Interviewer: What is the target?

Designer: A MerR-like DNA binding protein from Chitinophagaceae, possibly just one domain of it. The binder is a nanobody.

Interviewer: The target sequence is: MPAELITVSEYCIHYHTDRAFIDALEQNGLITLTLVEEERFIPYDQLEELEWYSRLHRDLELNLEGIDVVRNLLQKIKSMQDHIRELEARLTQLRY

The starting nanobody is: EVQLVESGGGLVQAGGSLRLSCVASGIIFGLIFMAWYRQPPGNERDWVATIFLSKLLYADSVKGRFTVSRDNAKNTLYLQMNSLEPEDTATYYCWDEVEKIWGQGTLVTVSS

Here is the predicted structure of the unmutated complex.
């Protein structure tokens, strides 16, 4: 058993998070829970992302649909920044 | 390539103040979604504060004492830390949520 797992129940108590919200995240493919001995666990490598979703939900009052929109828009912004940096590098190389 | 460089850490007496800076290079559209984290010695990295567009969020342990802000003309994120306590001792990291990158960190030591 990985030592870096936490149950969904423990997470909800520790971070004051609604279990229904965690279930909705899983149902929409935003997180993937690990089933160990019929208990659902949150893998350690997903805790940072889950905490991010939880903050957006609790503190910014975004519903699941709003969180998904934000996530997708941020990914698009990153892609455009990457592309612009790539074009700038190519232009610099063309000066000579 | 995108880089984040924190500065402003140091040794300070309890009750004192420090201002941390995080300078971002390679950012095109300004600082959209930035955060401060801290890692106390021998412990896990903890969330401290977030700035997302016009919204400011703080961990309960720092509310009222810390203020996050940014200057997009300088691509610089700030953390003003007031009323510092020994438990604020940590390495402070800047995080860019859009680029998914960390800075190298700056050490803050608060002595009693």
């Amino acid at each position: 058993m990985p030592a870096e797992l936490i149950t969904v129940s423990e997470y909800c108590i520790h971070y004051h998070t609604d279990r229904a919200f965690i279930d909705a995240l899983e149902q929409n493919g935003l997180i993937t829970l690990t089933l160990v001995e019929e208990e659902r666990f949150i893998p350690y490598d997903q805790l940072e992302e889950l905490e991010w979703y939880s903050r957006l939900h609790r503190d910014l009052e975004l519903n699941l649909e709003g969180i998904d929109v934000v996530r997708n828009l941020l990914q698009k912004i990153k892609s455009m920044q990457d592309h612009i940096r790539e074009l700038e590098a190519r232009l610099t190389q063309l000066r000579y | 390539e995108v880089q984040l460089v924190e500065s402003g850490g140091g040794l300070v007496q309890a009750g004192g103040s420090l201002r941390l800076s995080c300078v971002a290079s390679g950012i095109i559209f300004g600082l959209i979604f930035m955060a401060w984290y801290r890692q106390p010695p021998g412990n896990e990295r903890d969330w401290v504060a977030t700035i997302f567009l016009s919204k400011l969020l703080y961990a309960d342990s720092v509310k009222g004492r810390f203020t996050v802000s940014r200057d997009n003309a300088k691509n610089t994120l700030y953390l003003q830390m007031n009323s510092l306590e020994p438990e604020d001792t940590a390495t402070y990291y800047c995080w860019d949520e859009v680029e998914k990158i960390w800075g190298q960190g700056t050490l803050v030591t608060v002595s009693s």

Where do they meet?

Designer: On the target's helices, where a hydrophobic patch of W52, L56, L60, V70, L74 and I77 is bordered by polar residues such as E48, R55, K78, Q81 and R85. Numbering is sequential along each chain, not an antibody scheme. All structures and outcomes here are computed, not measured.

Interviewer: Every replacement is on the nanobody, and each candidate is compared with the template, the best design so far. What about G26→I + I28→P + F29→H + T50→N?

Designer: In CDR1, G26 hydrogen-bonds through its backbone to target R85, while I28 and F29 lie along target Q81 and I84. T50, in CDR2, grazes target R55. The candidate is a poorer predicted binder. N50 gains a hydrogen bond to target R55, but P28 and H29 give up their predecessors' packing, which may cost more.

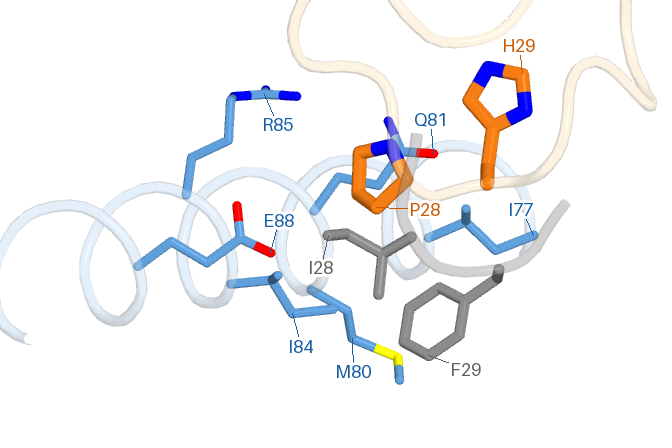
F29→H and I28→P near target Q81, I84 and R85, with old side chains gray, new ones orange and target residues blue. These views use one predicted model apiece and draw its polar contacts as dashes; only those that persist from model to model count as bonds in the text.

Interviewer: And I28→L + F29→L + I32→L + F52→Y?

Designer: Besides that CDR1 pair, I32 touches target I77, and F52 in CDR2 rests on target L60 and V70. This is a far poorer predicted binder. Conservative as the replacements look, no reliable pose emerges to explain why.

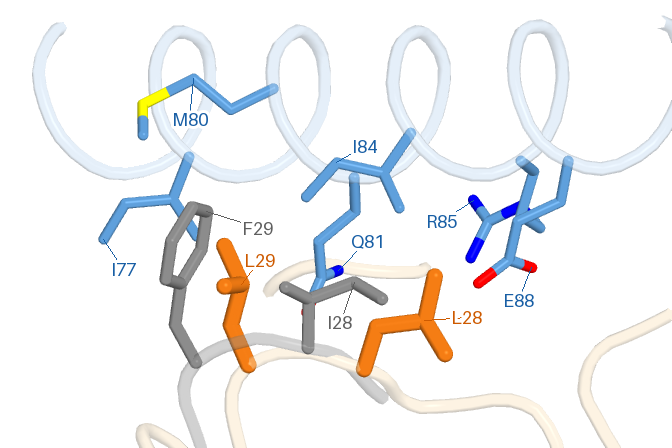
F29→L and I28→L beside target M80, Q81 and I84.

Interviewer: How about I27→F + I28→M + F52→R + E97→D?

Designer: I27 brushes target Q81, I28 and F52 pack as before, and E97 in CDR3 leans on target W52. The result is a far poorer predicted binder, with no dependable placement. Arginine may suit the hydrophobic patch badly, but it isn't tested alone.

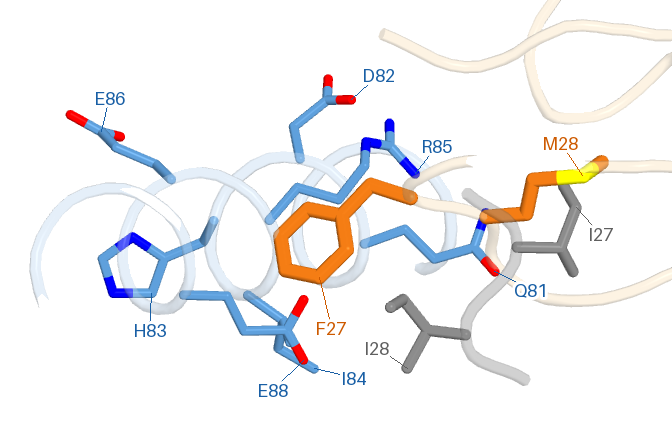
I28→M and I27→F laid onto the template's pose, near target Q81, I84 and R85.

Interviewer: Take F29→R + T50→Y + L57→M + E97→S.

Designer: F29 covers target M80, Q81 and I84, and L57 in CDR2 covers target D59 and L60. T50 and E97 sit by target R55 and W52. Again we get a far poorer predicted binder. R29 reaches only target I77, M57 leaves target L60, and framework Y37 loses its hydrogen bond to target R55. Those losses may add up.

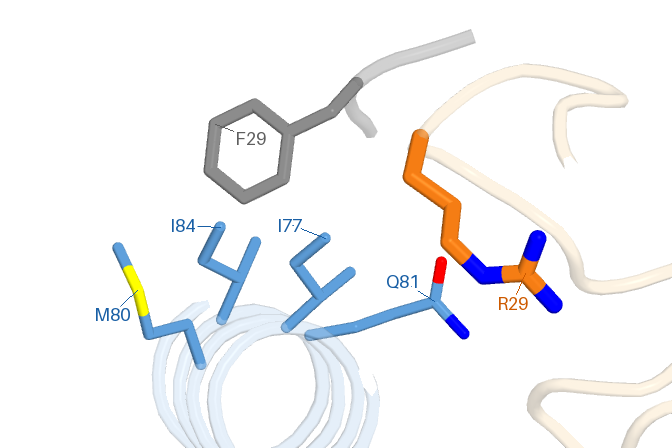
F29→R among target I77, M80, Q81 and I84.

Interviewer: What does F52→W do alone?

Designer: The phenylalanine contacts target L60 and V70. Replacing it gives a poorer predicted binder. The tryptophan picks up target L56 but loses V70, so the larger ring may fit less well in this setting.

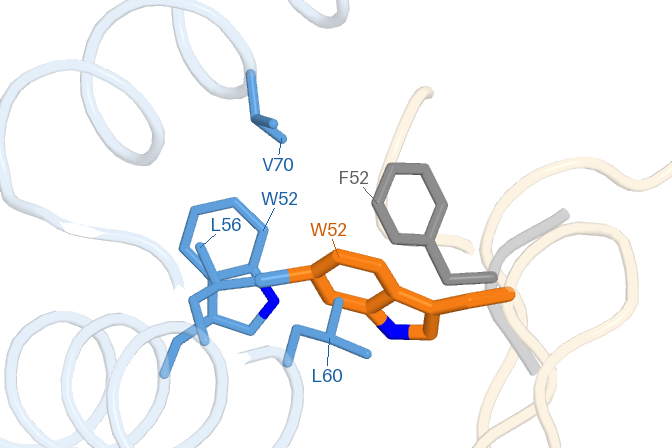
F52→W with target W52, L56, L60 and V70.

Interviewer: Consider G26→Y + I27→P + L57→M + E99→G.

Designer: G26, I27 and L57 sit as described. E99, in CDR3, forms salt bridges with target K78 and R85 and a hydrogen bond to target Q81. This candidate is a far poorer predicted binder, and its pose is uncertain. Removing the salt bridges is a plausible cause, though not an isolated one.

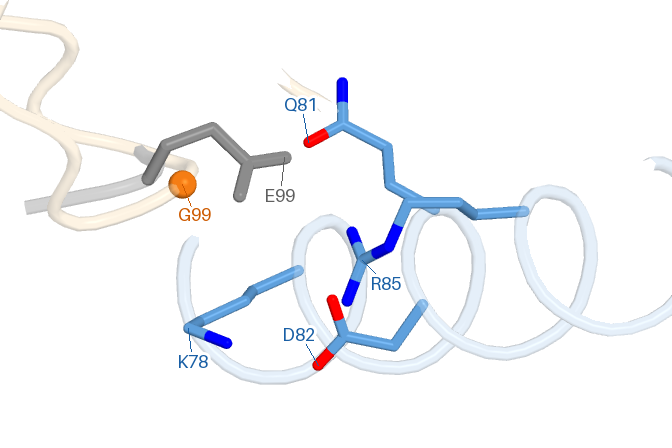
E99→G near target K78, Q81, D82 and R85.

Interviewer: And I32→N?

Designer: The isoleucine lies against target I77. The change makes a better predicted binder, which becomes the template. N32 has no steady target contact, but binder F33 shifts from target W52 to I77, keeping L74, and binder F52 adds target L56. The benefit may come from how these neighbours settle.

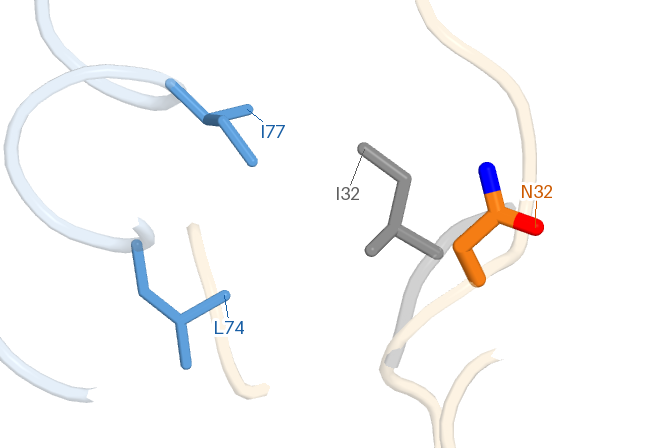
I32→N beside target L74 and I77.

Interviewer: What about F52→W with N32 present?

Designer: F52 now touches target L56, L60 and V70. The candidate is a poorer predicted binder. Tryptophan adds target W52 and L74, while binder E97 loses target W52. Wider contact need not mean a better fit.

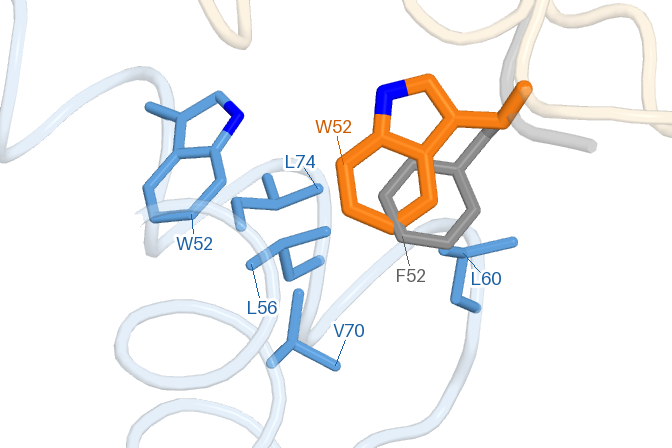
F52→W among target W52, L56, L60, V70 and L74.

Interviewer: How does V98→L fare?

Designer: V98, in CDR3, nestles against target I77 and K78. Leucine yields a poorer predicted binder. It also reaches target L74, but binder F29 loses its backbone hydrogen bond to target Q81. The longer side chain may nudge the other loops.

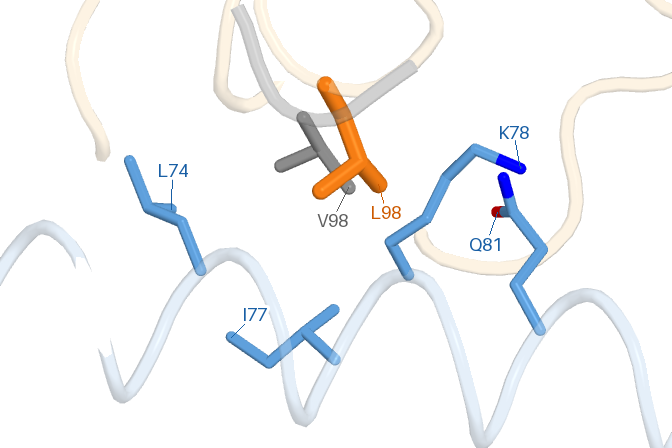
V98→L beside target L74, I77 and K78.

Interviewer: And F29→T?

Designer: The ring lies over target M80, Q81 and I84. With threonine, the candidate is a comparable predicted binder, and the template stays. T29 keeps the backbone hydrogen bond to target Q81 and adds another, perhaps offsetting the lost packing.

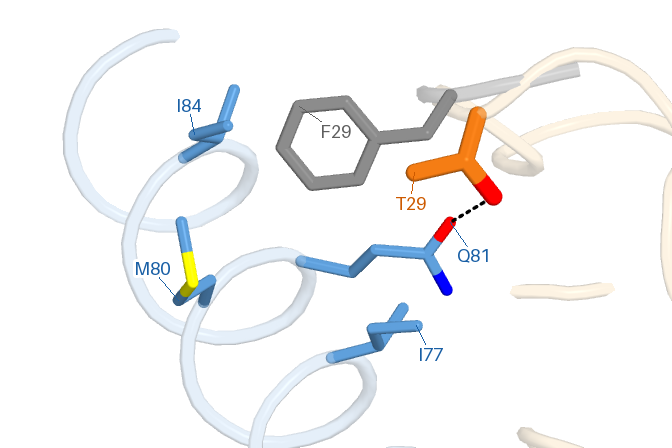
F29→T near target M80, Q81 and I84.

Interviewer: What happens with V98→W?

Designer: That is the valine against target I77 and K78 again. Out comes a far poorer predicted binder, without a trustworthy pose. Taken with leucine, this suggests little room for extra bulk.

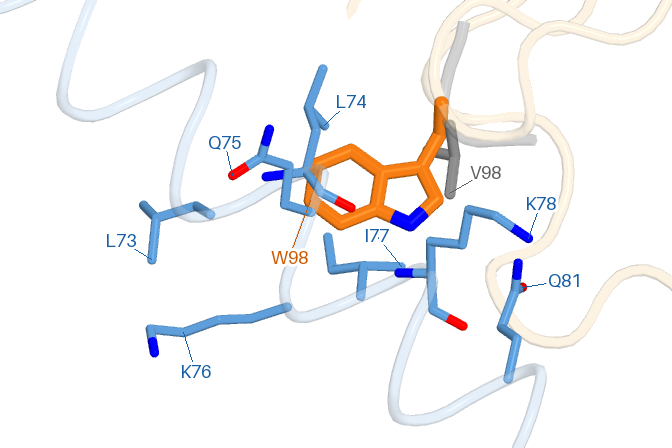
V98→W laid onto the template's pose, near target L74, I77 and K78.

Interviewer: And F33→P?

Designer: F33, in CDR1, contacts target L74 and I77. Proline makes a better predicted binder and is carried forward. It sits on target W52 and L74. Binder L31 takes over target I77, N32 hydrogen-bonds to target Q81, and F52 reaches target W52, although G26 and F29 lose their backbone hydrogen bonds. A small, rigid residue may let the loop reseat.

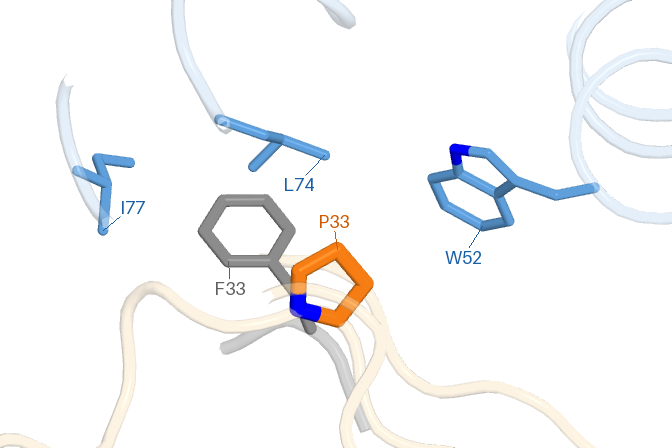
F33→P with target W52, L74 and I77.

Interviewer: What about L57→F?

Designer: The leucine rests on target D59 and L60. This one is a poorer predicted binder. Phenylalanine keeps both partners, but binder F52 loses target V70 and binder W95 loses a hydrogen bond to target E48. The ring may shift the interface slightly.

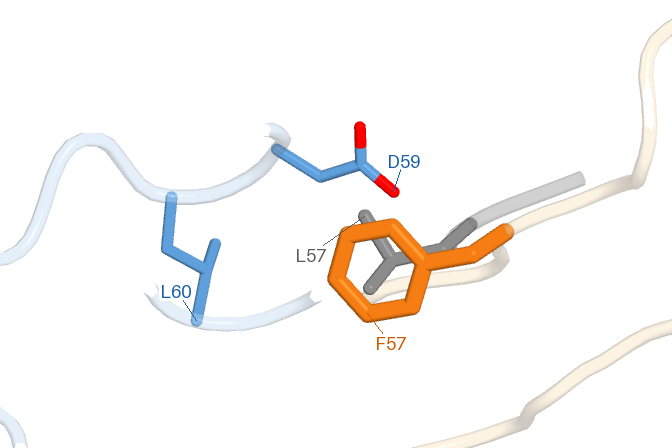
L57→F beside target D59 and L60.

Interviewer: And F52→W with P33 present?

Designer: Here F52 touches target W52, L56 and V70. The candidate is once more a poorer predicted binder. Tryptophan adds target L60, but binder W95 and K100 lose their hydrogen bond and salt bridge to target E48, which may outweigh the gain.

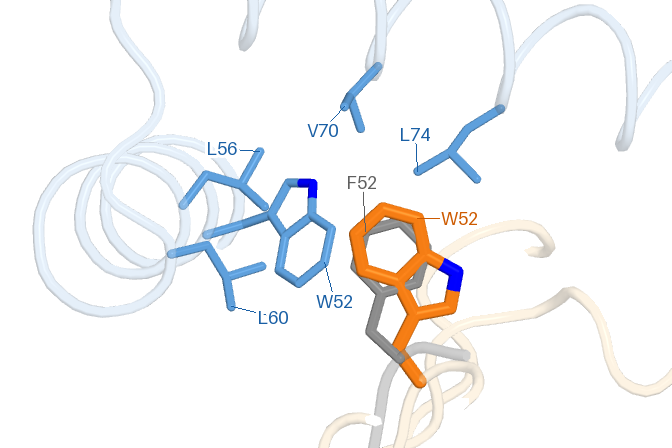
F52→W within target W52, L56, L60 and V70.

Interviewer: Take N32→Q + P33→M + V98→E + K100→Y.

Designer: N32 bonds to target Q81 and K100 to target E48, while P33 and V98 flank target L74. Together the replacements give a far poorer predicted binder, with no credible pose. Burying a charge at binder position 98 could contribute, as could losing the salt bridge.

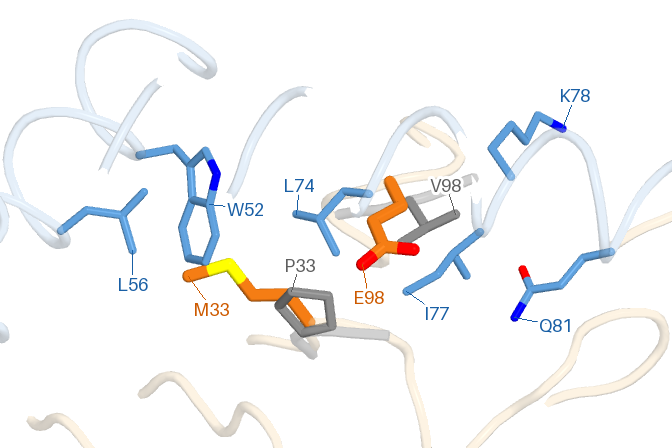
V98→E and P33→M laid onto the template's pose, near target W52, L74, I77 and K78.

Interviewer: How about N32→P?

Designer: The asparagine hydrogen-bonds to target Q81. Proline leaves an equivalent predicted binder, so N32 stays. P32 only skims target Q81, but binder I28 and G26 regain backbone hydrogen bonds to target Q81 and R85, possibly compensating.

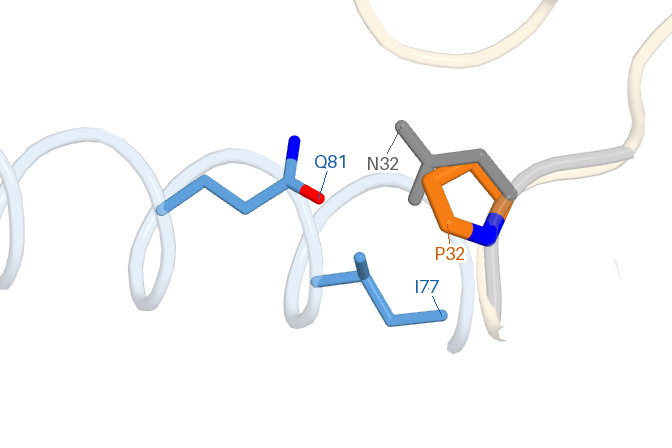
N32→P near target I77 and Q81.

Interviewer: And W95→N?

Designer: W95, in CDR3, both packs against target E48 and hydrogen-bonds to it. The candidate is a far poorer predicted binder. Asparagine hardly reaches that glutamate, binder K100 loses its salt bridge there, and binder V98 leaves target I77. The large ring probably supports the whole loop.

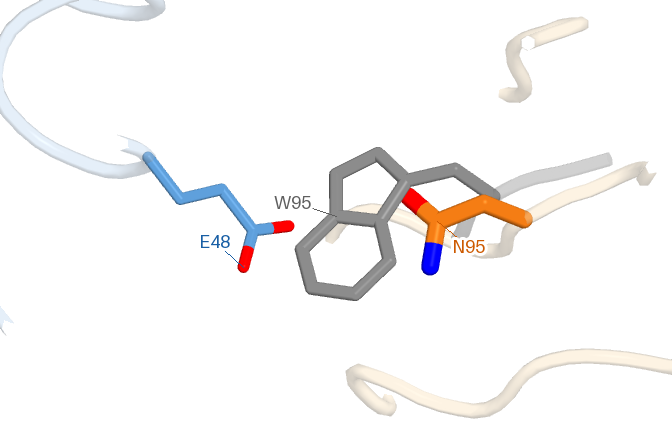
W95→N beside target E48.

Interviewer: What of G30→N + N32→I + P33→F + S54→T?

Designer: G30 and S54 have no steady target contact. N32 bonds to target Q81, and P33 lies on target W52 and L74. This is a far poorer predicted binder. The pose shifts, with I32 on target I77 and F33 on target L74 alone. Undoing both earlier gains is the likely reason, though the other replacements may contribute.

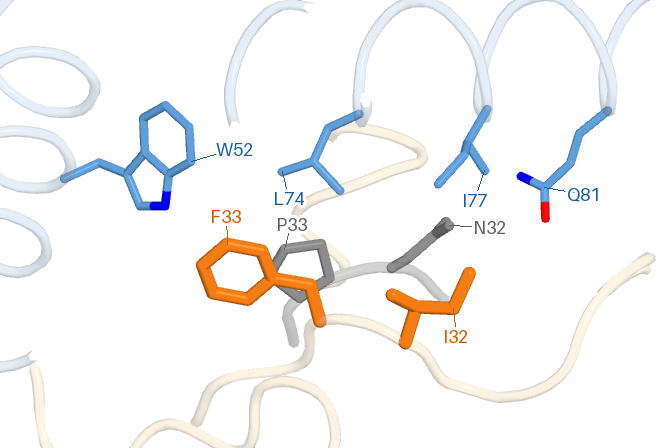
P33→F and N32→I near target W52, L74, I77 and Q81.

Interviewer: And F52→W + S54→D + L57→F + E97→M?

Designer: F52 and L57 sit on and beside the hydrophobic patch, and S54 has no lasting partner. E97 touches target W52 but lies near the like-charged target E48. The combination is a better predicted binder and becomes the template. The new tryptophan spans target W52, L56, L60 and V70, F57 adds target R55, and D54 makes no steady contact. M97 packs against target E48, E49 and W52, plausibly relieving the repulsion. F52→W and L57→F each fared worse alone, so context seems to matter, but no single replacement can be credited.

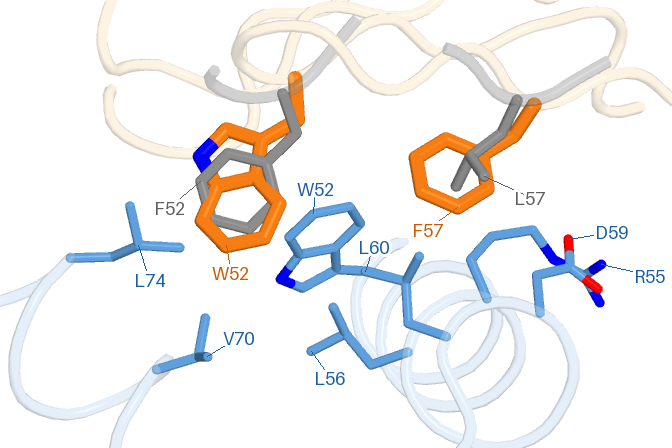
F52→W and L57→F with target W52, R55, L56, D59, L60 and V70.

Interviewer: Which design is best overall?

Designer: That last one, carrying I32→N + F33→P + F52→W + S54→D + L57→F + E97→M. It is a far better predicted binder than the start, with a confidently modelled interface.

Its sequence is: EVQLVESGGGLVQAGGSLRLSCVASGIIFGLNPMAWYRQPPGNERDWVATIWLDKLFYADSVKGRFTVSRDNAKNTLYLQMNSLEPEDTATYYCWDMVEKIWGQGTLVTVSS

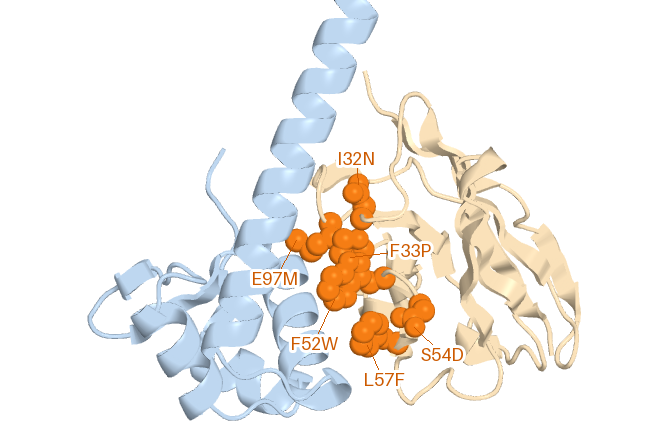
The whole final complex, target pale blue and binder pale orange, with side chains that differ from the start as orange spheres.

Interviewer: So what does this target want?

Designer: The predictions favor a closely fitted cover for its hydrophobic patch: proline at binder position 33, valine at 98 and an aromatic ring at 52. Tryptophan there and phenylalanine at 57 are favored only in the combination with D54 and M97. Binder position 32 does better with asparagine than isoleucine and tolerates proline, while 29 accepts phenylalanine or threonine against target Q81.

Around the patch, they favor keeping binder W95 against target E48. The best model also has uncharged M97 beside the target's glutamates, and salt bridges from binder E99 to target K78 and R85 and from binder K100 to target E49, though none of these is tested alone. The predictions argue against enlarging binder position 98, shrinking 95, or assuming that more contacts make a better design.